Researcher: The target is phosphoribosyl-dephospho-CoA transferase from Alphaproteobacteria.

Target sequence: MTEDEASGLARHDLLRVDPESWARLLAGRRDLDGVPHLAEWARRGWPVITRRRDPGEPADHIPAGLPLPPSAGKRRIGLALPAAAASRFGPVTLESARETAPPAWRPVVDEVLALGREHRLVPHVFGSLLWQALTGLPYLGAGSDLDLLWPVSGRVDPRFLQALARIEAGAPMRLDGEIVLPDGAGINWRELLDAPIGGTVLCKGRESLALRPAASFLAEVTP

Starting minibinder: MERWVKDVWENLDEYSYSELEQLVTILEDEIEEVRKKGDDPEYERELEELLEKVKEELRKRSR

The two are predicted to dock like this:
Amino acid sequence: MTEDEASGLARHDLLRVDPESWARLLAGRRDLDGVPHLAEWARRGWPVITRRRDPGEPADHIPAGLPLPPSAGKRRIGLALPAAAASRFGPVTLESARETAPPAWRPVVDEVLALGREHRLVPHVFGSLLWQALTGLPYLGAGSDLDLLWPVSGRVDPRFLQALARIEAGAPMRLDGEIVLPDGAGINWRELLDAPIGGTVLCKGRESLALRPAASFLAEVTP
Amino acid sequence: MERWVKDVWENLDEYSYSELEQLVTILEDEIEEVRKKGDDPEYERELEELLEKVKEELRKRSR
């Protein structure tokens, strides 16, 4: 992609890296020699995920990474990609990942999908379910969360958040995730639900963090 | 504990150095506002504890 296109990337956006560029990147990273799965990662069509830039990283490179499965050590691999080496890899919806989810999760997954349809929201997966759906490697374990991104076009209906909390109360796992604003900023959904009247939430923007009034992200609710 | 404070505390490793510097400023400003109101001493204490934890993490990364 171009550098202008790269400037529009949000947290959790997935990227495809062409196999030749991938091989060059790994050749420059001797610390990654012998790390399981990395040599074939791009050739298998597995994406990487955008992250925030660390100090000293080149401004003209995309900060990205990938987690290894627990069987390969609990490690996140940090990468800095030339924009030309990467292209967008579309998001993975919860619906498309349903068959990868543990069977015990599937009734709750179906409740979450139904809630999303009611509110015209399409949840995307991240975390362990994402990576297991993409790779087939065993990322999911007994303590795994269901990690969801909820892209919204506007303010969030508080009834959606309340319903999500009700689903979690009966679930066999923690239901984690973020509301994703049109500008790509993320807000933890439980944080938004739990904020007191007049309270703030941590808004995780593309380039900065800020405390913002929770009410500014919620659909109007007459007190 | 306020949810945003808890989430930062539990996931501190996921924040970049630049984000930790921003959190110091955010926390200092929020502590000052909470002190002016004077109506939430538990939140004030939580913010102060998180601020110290963030500063310690910055010192560790600055070696």
């Amino acid at each position: 992609m171009t550098e202008d296109e790269a400037s529009g990337l949000a947290r959790h956006d997935l990227l495809r890296v062409d196999p030749e560029s991938w091989a060059r990147l790994l050749a420059g990273r001797r610390d990654l020699d012998g790390v399981p799965h990395l040599a074939e990662w791009a050739r298998r069509g597995w994406p990487v995920i955008t992250r925030r830039r660390d100090p000293g990283e080149p401004a003209d490179h995309i900060p990205a990474g990938l987690p290894l499965p627990p069987s390969a050590g609990k490690r996140r691999i940090g990468l800095a990609l030339p924009a030309a080496a990467a292209s967008r890899f579309g998001p993975v919806t919860l619906e498309s990942a349903r068959e990868t989810a543990p069977p015990a999760w599937r009734p709750v997954v179906d409740e979450v999908l139904a809630l999303g349809r009611e509110h015209r929201l399409v949840p995307h997966v991240f975390g362990s379910l994402l990576w297991q759906a993409l790779t087939g490697l065993p990322y999911l374990g007994a303590g795994s969360d269901l990690d969801l991104l909820w892209p919204v076009s506007g303010r969030v209906d508080p009834r959606f958040l309340q319903a999500l909390a009700r689903i979690e109360a009966g679930a066999p796992m923690r239901l984690d995730g973020e509301i994703v604003l049109p500008d790509g900023a993320g807000i933890n959904w439980r944080e938004l639900l739990d904020a007191p009247i007049g309270g703030t939430v941590l808004c995780k923007g593309r380039e900065s963090l800020a405390l913002r009034p929770a009410a500014s992200f919620l659909a109007e609710v007459t007190p | 504990m306020e949810r945003w404070v808890k989430d930062v505390w539990e996931n501190l490793d996921e924040y970049s150095y630049s984000e930790l510097e921003q959190l110091v400023t955010i926390l200092e400003d929020e502590i000052e506002e909470v002190r002016k109101k004077g109506d939430d001493p538990e939140y004030e204490r939580e913010l102060e504890e998180l601020l110290e934890k963030v500063k310690e993490e910055l010192r560790k990364r600055s070696r």

Modeller: All structures and outcomes discussed here are computed predictions, with no measurement behind them.

Researcher: The first step makes two changes to the binder, R3M and Y17T. How does it fare?

Modeller: It ranks lower than the start, which remains the incumbent, the best design so far. In the binder's first helix, Arg3 lies against target Arg190 and Glu191 and forms a salt bridge with Asp194; in its second, Tyr17 touches target Pro55. The variant cannot be placed reliably on the target, so its contacts are unknown, and neither change can be blamed alone.

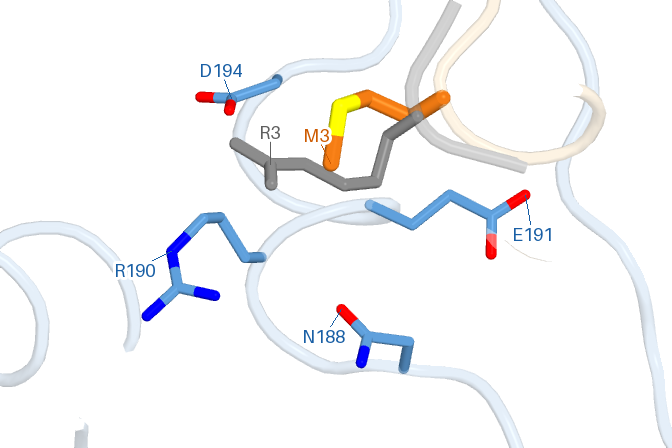
R3M near target Arg190, Glu191 and Asp194, with the old side chain gray, the new one orange and target residues blue. The close-ups each come from a single predicted structure, whose polar contacts are dashed; the text follows the consensus of the predictions, so the two can differ.

Researcher: What about D7N with R63S?

Modeller: Predicted binding is stronger, and both changes enter the incumbent. Asp7, in the first helix, puts a negative charge beside target Glu191. Asparagine is similar in size but neutral, and it rests against that glutamate and hydrogen-bonds to it. Binder Arg3 also gains contact with target Asp194. The binder's terminal residue 63 has no lasting contact either way, so relief of repulsion at position 7 is the likelier cause, though it is not isolated.

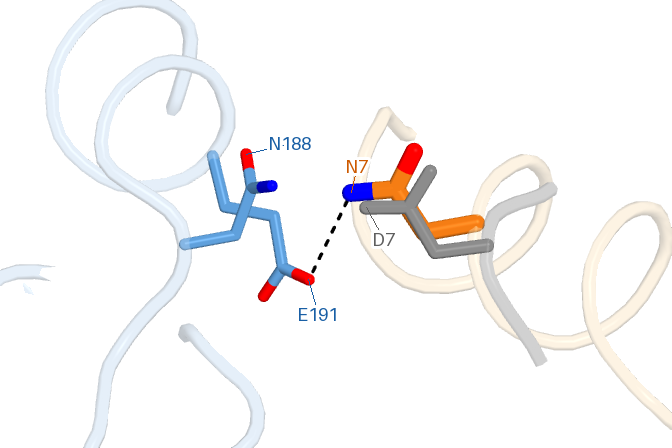
D7N beside target Asn188 and Glu191.

Researcher: What happens when Y17F removes a hydroxyl?

Modeller: The design ranks about the same, and Tyr17 stays. Tyrosine only grazes target Pro55 in the incumbent, while phenylalanine sits more fully against it. Aromatic rings often pair well with proline, but the fuller contact brings no evident benefit here.

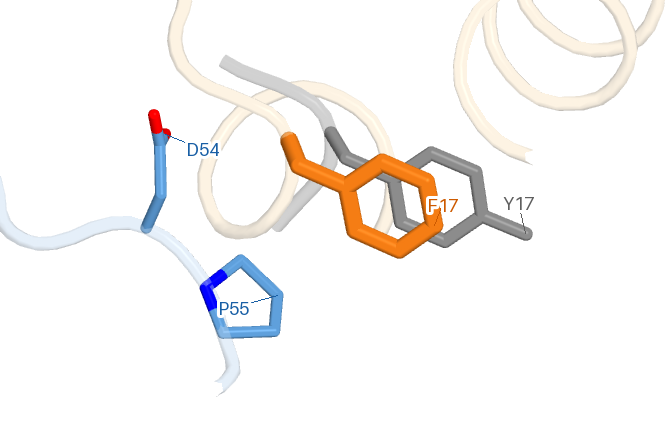
Y17F beside target Asp54 and Pro55.

Researcher: And R3Y?

Modeller: Predicted binding is essentially unchanged, so the incumbent stands. Tyrosine still touches target Glu191 and Asp194, but gives up the salt bridge to Asp194 and the contact with target Arg190. It also removes a positive charge from beside that arginine, so lost attraction and lost repulsion may roughly cancel.

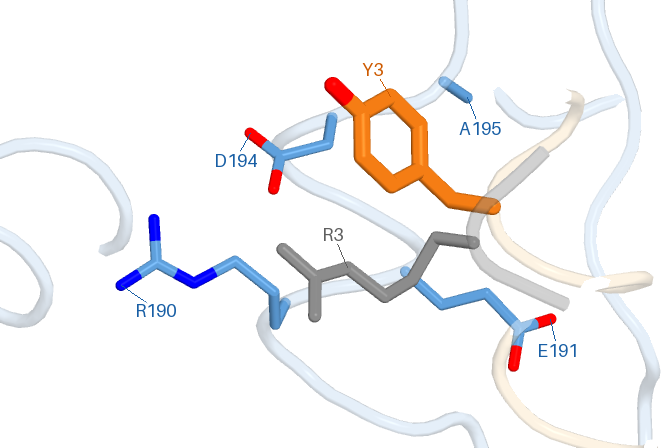
R3Y with target Arg190, Glu191, Asp194 and Ala195.

Researcher: How do Y17M and E19Y do together in the second helix?

Modeller: They are predicted to diminish binding and are dropped. Met17 meets target Pro55, which Tyr17 only brushed. Tyr19 keeps the glutamate's contacts with target Arg52 and Leu209, reaches Lys204 and hydrogen-bonds to the backbone of Gly205, but loses the salt bridge to Arg52. Elsewhere, binder Glu14 gains a backbone hydrogen bond to target Arg52, while binder Tyr15 and Leu23 lose touch with target Leu209 and Leu202, respectively. The lost charge pair and nonpolar contacts may outweigh the additions, though the two changes cannot be separated.

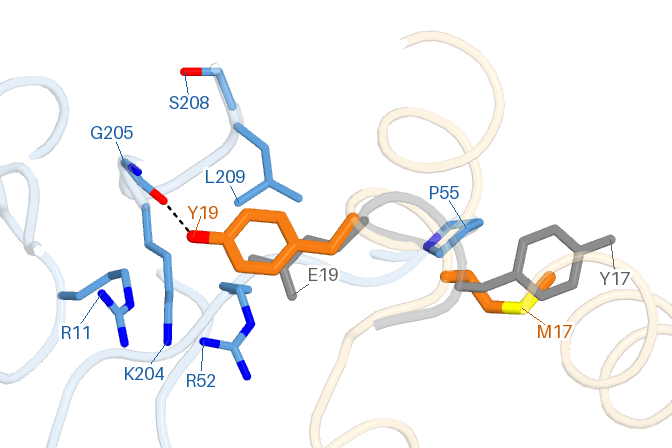
E19Y and Y17M among target residues including Arg52, Pro55, Lys204, Gly205 and Leu209.

Researcher: What does Q22Y do?

Modeller: It ranks far lower, and Gln22 stays. From the second helix, glutamine lies against target Ser208 and hydrogen-bonds to the backbone of Leu209. Tyrosine bonds to the target backbone at Glu207 instead, and binder Leu23 loses contact with target Leu202. Glutamine's length and amide probably fit this target loop and strand in a way the bulky ring cannot.

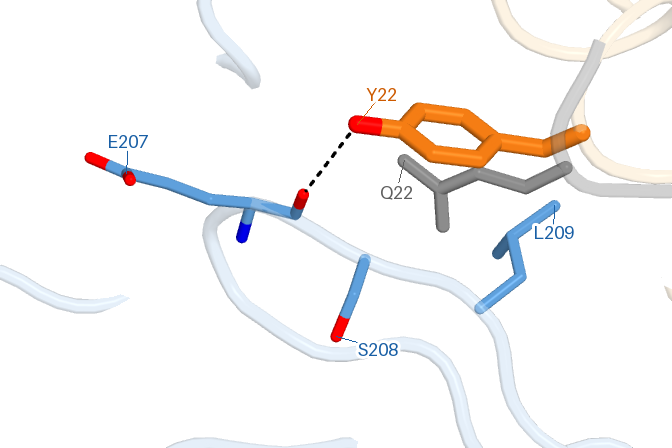
Q22Y beside target Glu207, Ser208 and Leu209.

Researcher: The next step combines N7R and Q22K. What comes of it?

Modeller: Predicted binding is much weaker, and neither is kept. Arg7 trades the asparagine's hydrogen bond to target Glu191 for one to Asn188, and brings its charge near target Arg174. Lys22, like the tyrosine, bonds to the backbone of target Glu207 in place of Leu209. Binder Glu2 and Arg3 also separate from target Pro196 and Arg190, respectively. Either change could be responsible, but both replacements of Gln22 lose the same backbone bond, which suggests that it matters.

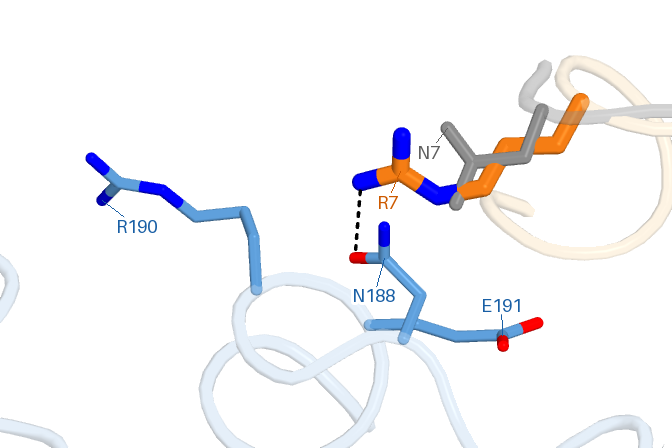
N7R with target Asn188, Arg190 and Glu191.

Researcher: And E14Y with L23E?

Modeller: That pair ranks far lower and is discarded. Glu14, in the first helix, has no consistent target contact, whereas Leu23, in the second, nestles against target Leu202 and Leu209. Burying a carboxylate among leucines is costly, making L23E the likelier culprit. That remains an inference, since the changes come together and the variant has no dependable modelled position on the target.

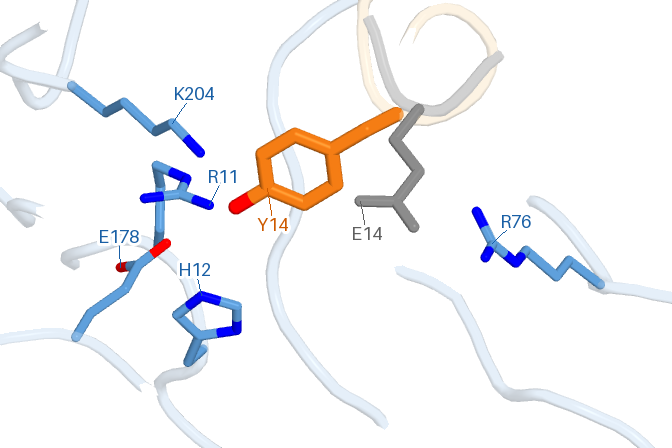
E14Y, with the variant laid onto the earlier design's pose, near target Arg11, His12, Arg76, Glu178 and Lys204.

Researcher: How does V8F, in the first helix, turn out?

Modeller: It is predicted to diminish binding greatly, so Val8 remains. Valine just brushes target Leu202. Phenylalanine reaches target Leu202, Leu209, Ala210 and Leu211, but the binder now sits differently. The ring probably has no room in the original arrangement, so its new contacts come at the expense of the overall fit.

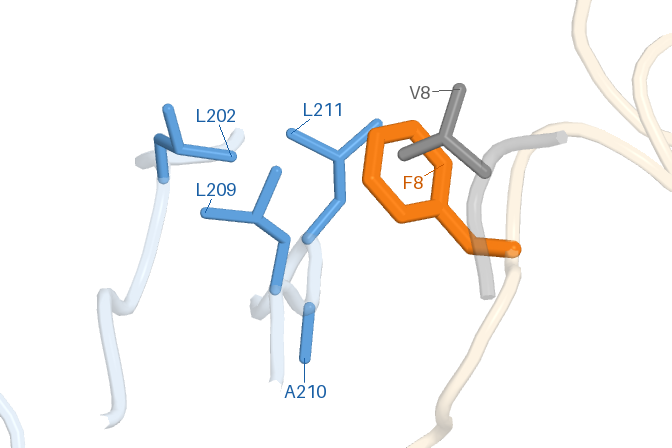
V8F, with the old binder laid onto the new pose, beside target Leu202, Leu209, Ala210 and Leu211.

Researcher: What about D39N, in a binder loop?

Modeller: It ranks higher and joins D7N and R63S in the incumbent. Neither aspartate nor asparagine holds a contact with the target here. The change removes a negative charge, and elsewhere binder Ser18 comes against target Pro55, but the contacts do not clearly explain the gain.

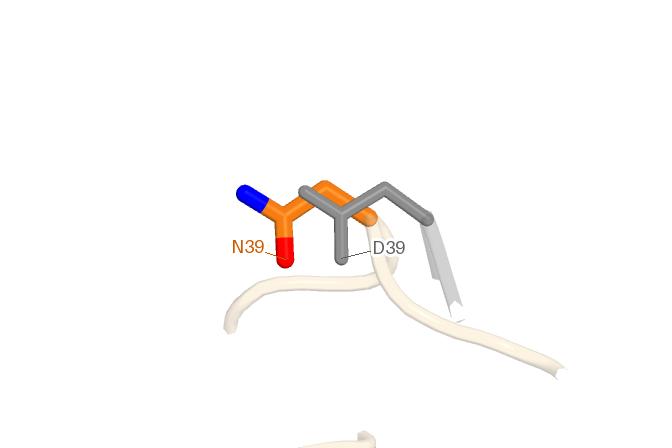
D39N, with no target residue close enough to be drawn.

Researcher: What is the effect of R3M with S18D?

Modeller: Predicted binding holds about level, and neither is adopted. Met3 stays against target Glu191 and Asp194, shedding both the salt bridge and the like-charge encounter with target Arg190, much as tyrosine did. In the second helix, Asp18 loses the serine's contact with target Pro55. A hydrogen bond that the incumbent's Asn7 makes to target Asn188 also disappears.

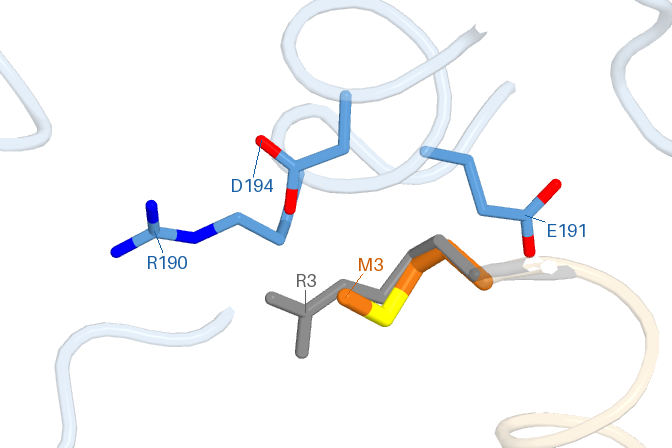
R3M beside target Arg190, Glu191 and Asp194.

Researcher: And R3L on its own?

Modeller: It ranks lower, so Arg3 stays. Leucine touches the same target residues, Arg190, Glu191 and Asp194, without the salt bridge. Binder Asn7 loses its bond to target Asn188, and binder Ser18 leaves target Pro55. The previous step shares those losses without a penalty, so they do not account for this result.

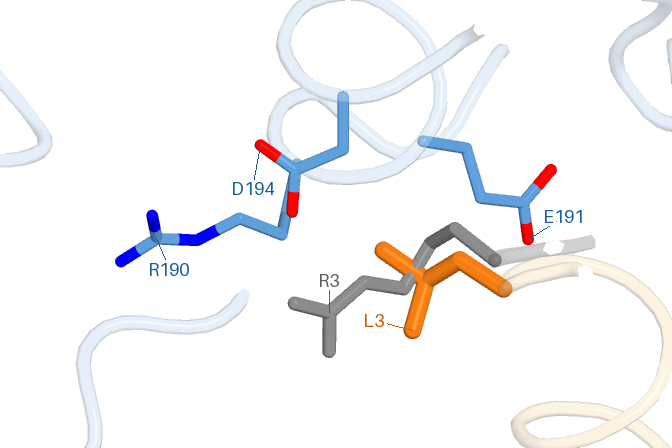
R3L beside target Arg190, Glu191 and Asp194.

Researcher: How does S18D fare when paired with E30H?

Modeller: The pair ranks about even with the incumbent and is not kept. Asp18 leaves target Pro55 and only skims Glu207. His30, in the second helix, lies against target Leu211 as the glutamate does, suggesting that this contact needs no negative charge. Binder Trp4 gains a hydrogen bond to target Thr200, while binder Asn7 loses the one to target Asn188.

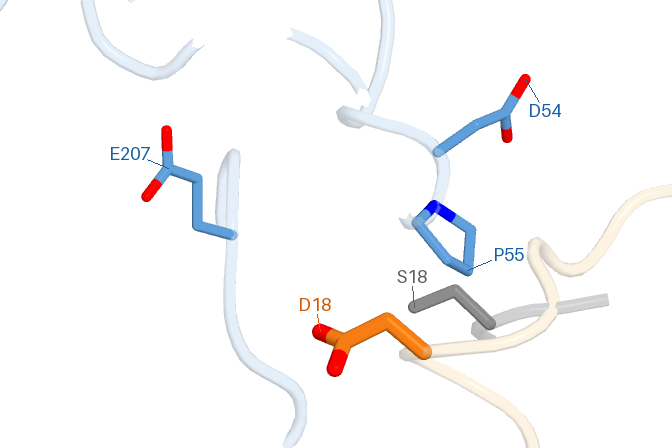
S18D with target Asp54, Pro55 and Glu207.

Researcher: What does the charge reversal E2R do?

Modeller: It is predicted to boost binding and is carried forward. In the loop before the binder's first helix, both glutamate and arginine rest against target Pro196. A positive charge might suit the region around target Glu191 and Asp194, but no new salt bridge appears, and the contacts leave the gain unexplained. Binder Asn7 and Ser18 lose their links to target Asn188 and Pro55, so those look dispensable.

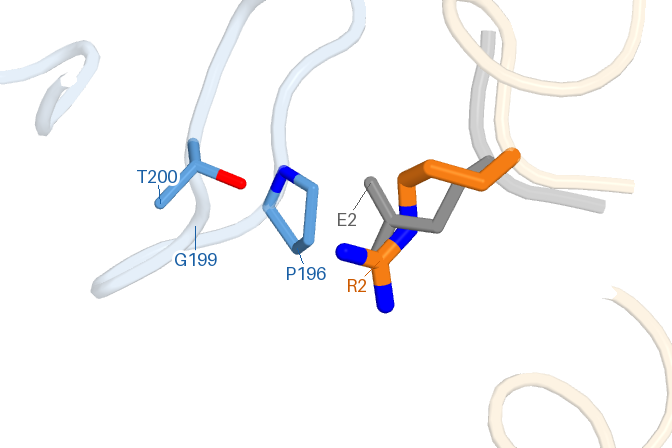
E2R near target Pro196, Gly199 and Thr200.

Researcher: And the opposite reversal next door, R3E?

Modeller: Predicted binding is about the same, leaving the incumbent in place. Glutamate still touches target Arg190 and Glu191, but now faces a like charge in target Asp194, arginine's salt-bridge partner. With both signs nearby, either charge is probably a compromise. Binder Asn7 and Gln22 also lose their close fit against target Glu191 and Ser208, respectively.

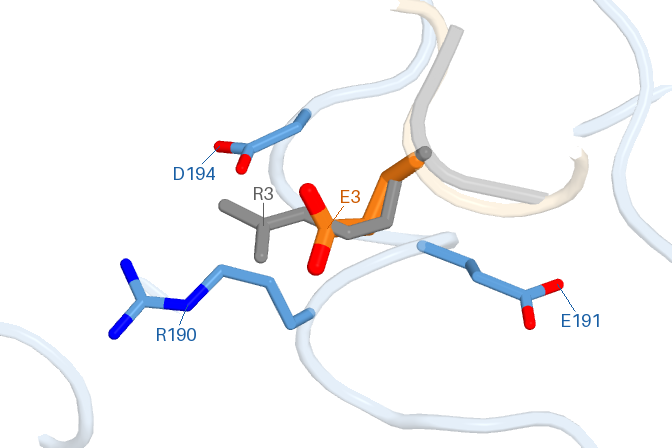
R3E beside target Arg190, Glu191 and Asp194.

Researcher: What happens when E30D shortens that side chain?

Modeller: It ranks level, and Glu30 is retained. Aspartate still reaches target Leu211, as glutamate and histidine do, so this position appears tolerant of different lengths and shapes.

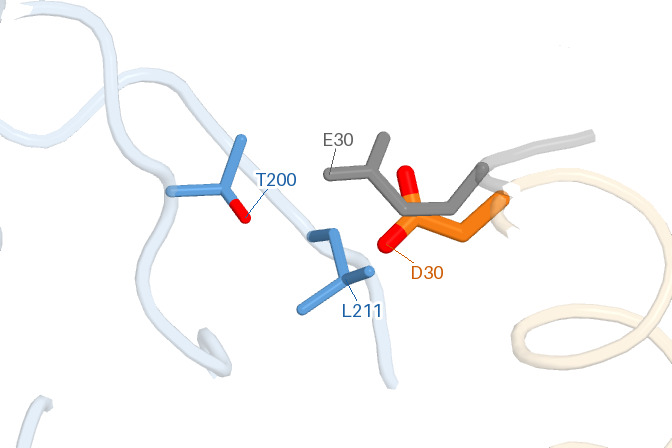
E30D beside target Thr200 and Leu211.

Researcher: How does R3L do now that the binder carries Arg2?

Modeller: This time predicted binding is about unchanged, and the incumbent stands. Leucine again touches target Arg190, Glu191 and Asp194 without the salt bridge, but now its backbone hydrogen-bonds to Asp194. Binder Glu30 gains a hydrogen bond to target Thr200, while binder Gln22 loses contact with target Ser208. The new bonds may compensate for the losses, and the effect of a change seems to depend on its neighbours.

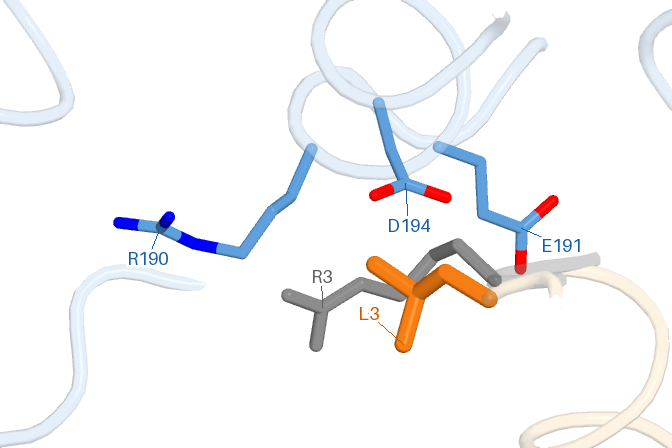
R3L with target Arg190, Glu191 and Asp194.

Researcher: Which design is best overall?

Modeller: The one carrying E2R, D7N, D39N and R63S. It ranks far higher than the start, and its interface is predicted with confidence.

Final sequence: MRRWVKNVWENLDEYSYSELEQLVTILEDEIEEVRKKGNDPEYERELEELLEKVKEELRKRSS

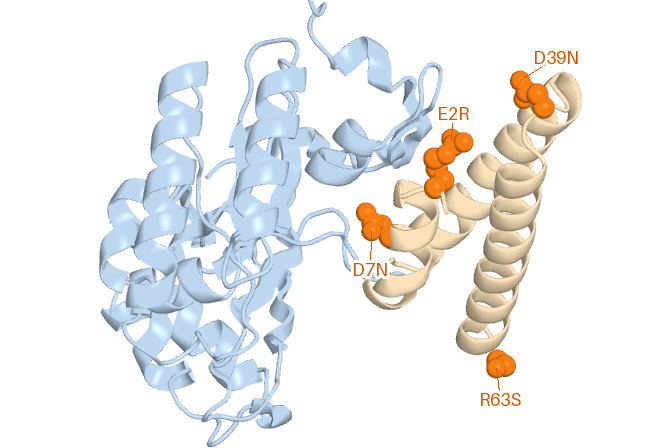
The whole final complex, with the target pale blue, the binder pale orange and side chains that differ from the start as orange spheres.

Researcher: So what does this target want from a binder?

Modeller: The predictions favor nonpolar side chains over the target's strand residues Leu202, Leu209 and Leu211, supplied here by binder Trp4, Tyr15, Leu23 and Ile26. Of these, only Leu23 was varied, so the case for the others rests on their contacts. Around that patch, they favor well-matched polar groups: binder Gln22 bonding to the backbone of target Leu209, an acidic Glu19 paired with target Arg52, and a neutral Asn7 bonding to target Glu191. Binder Arg2 and Asn39 are also preferred, for unclear reasons.

Binder positions 3, 17, 18 and 30 accept some substitutions, though none tried improves the ranking. The predictions argue against a bulky ring at position 8 or 22. Less certainly, because the evidence comes from paired changes, they also disfavor an acid at 7 beside target Glu191, giving up the salt bridge at 19, and a charge at 23 among the target's leucines.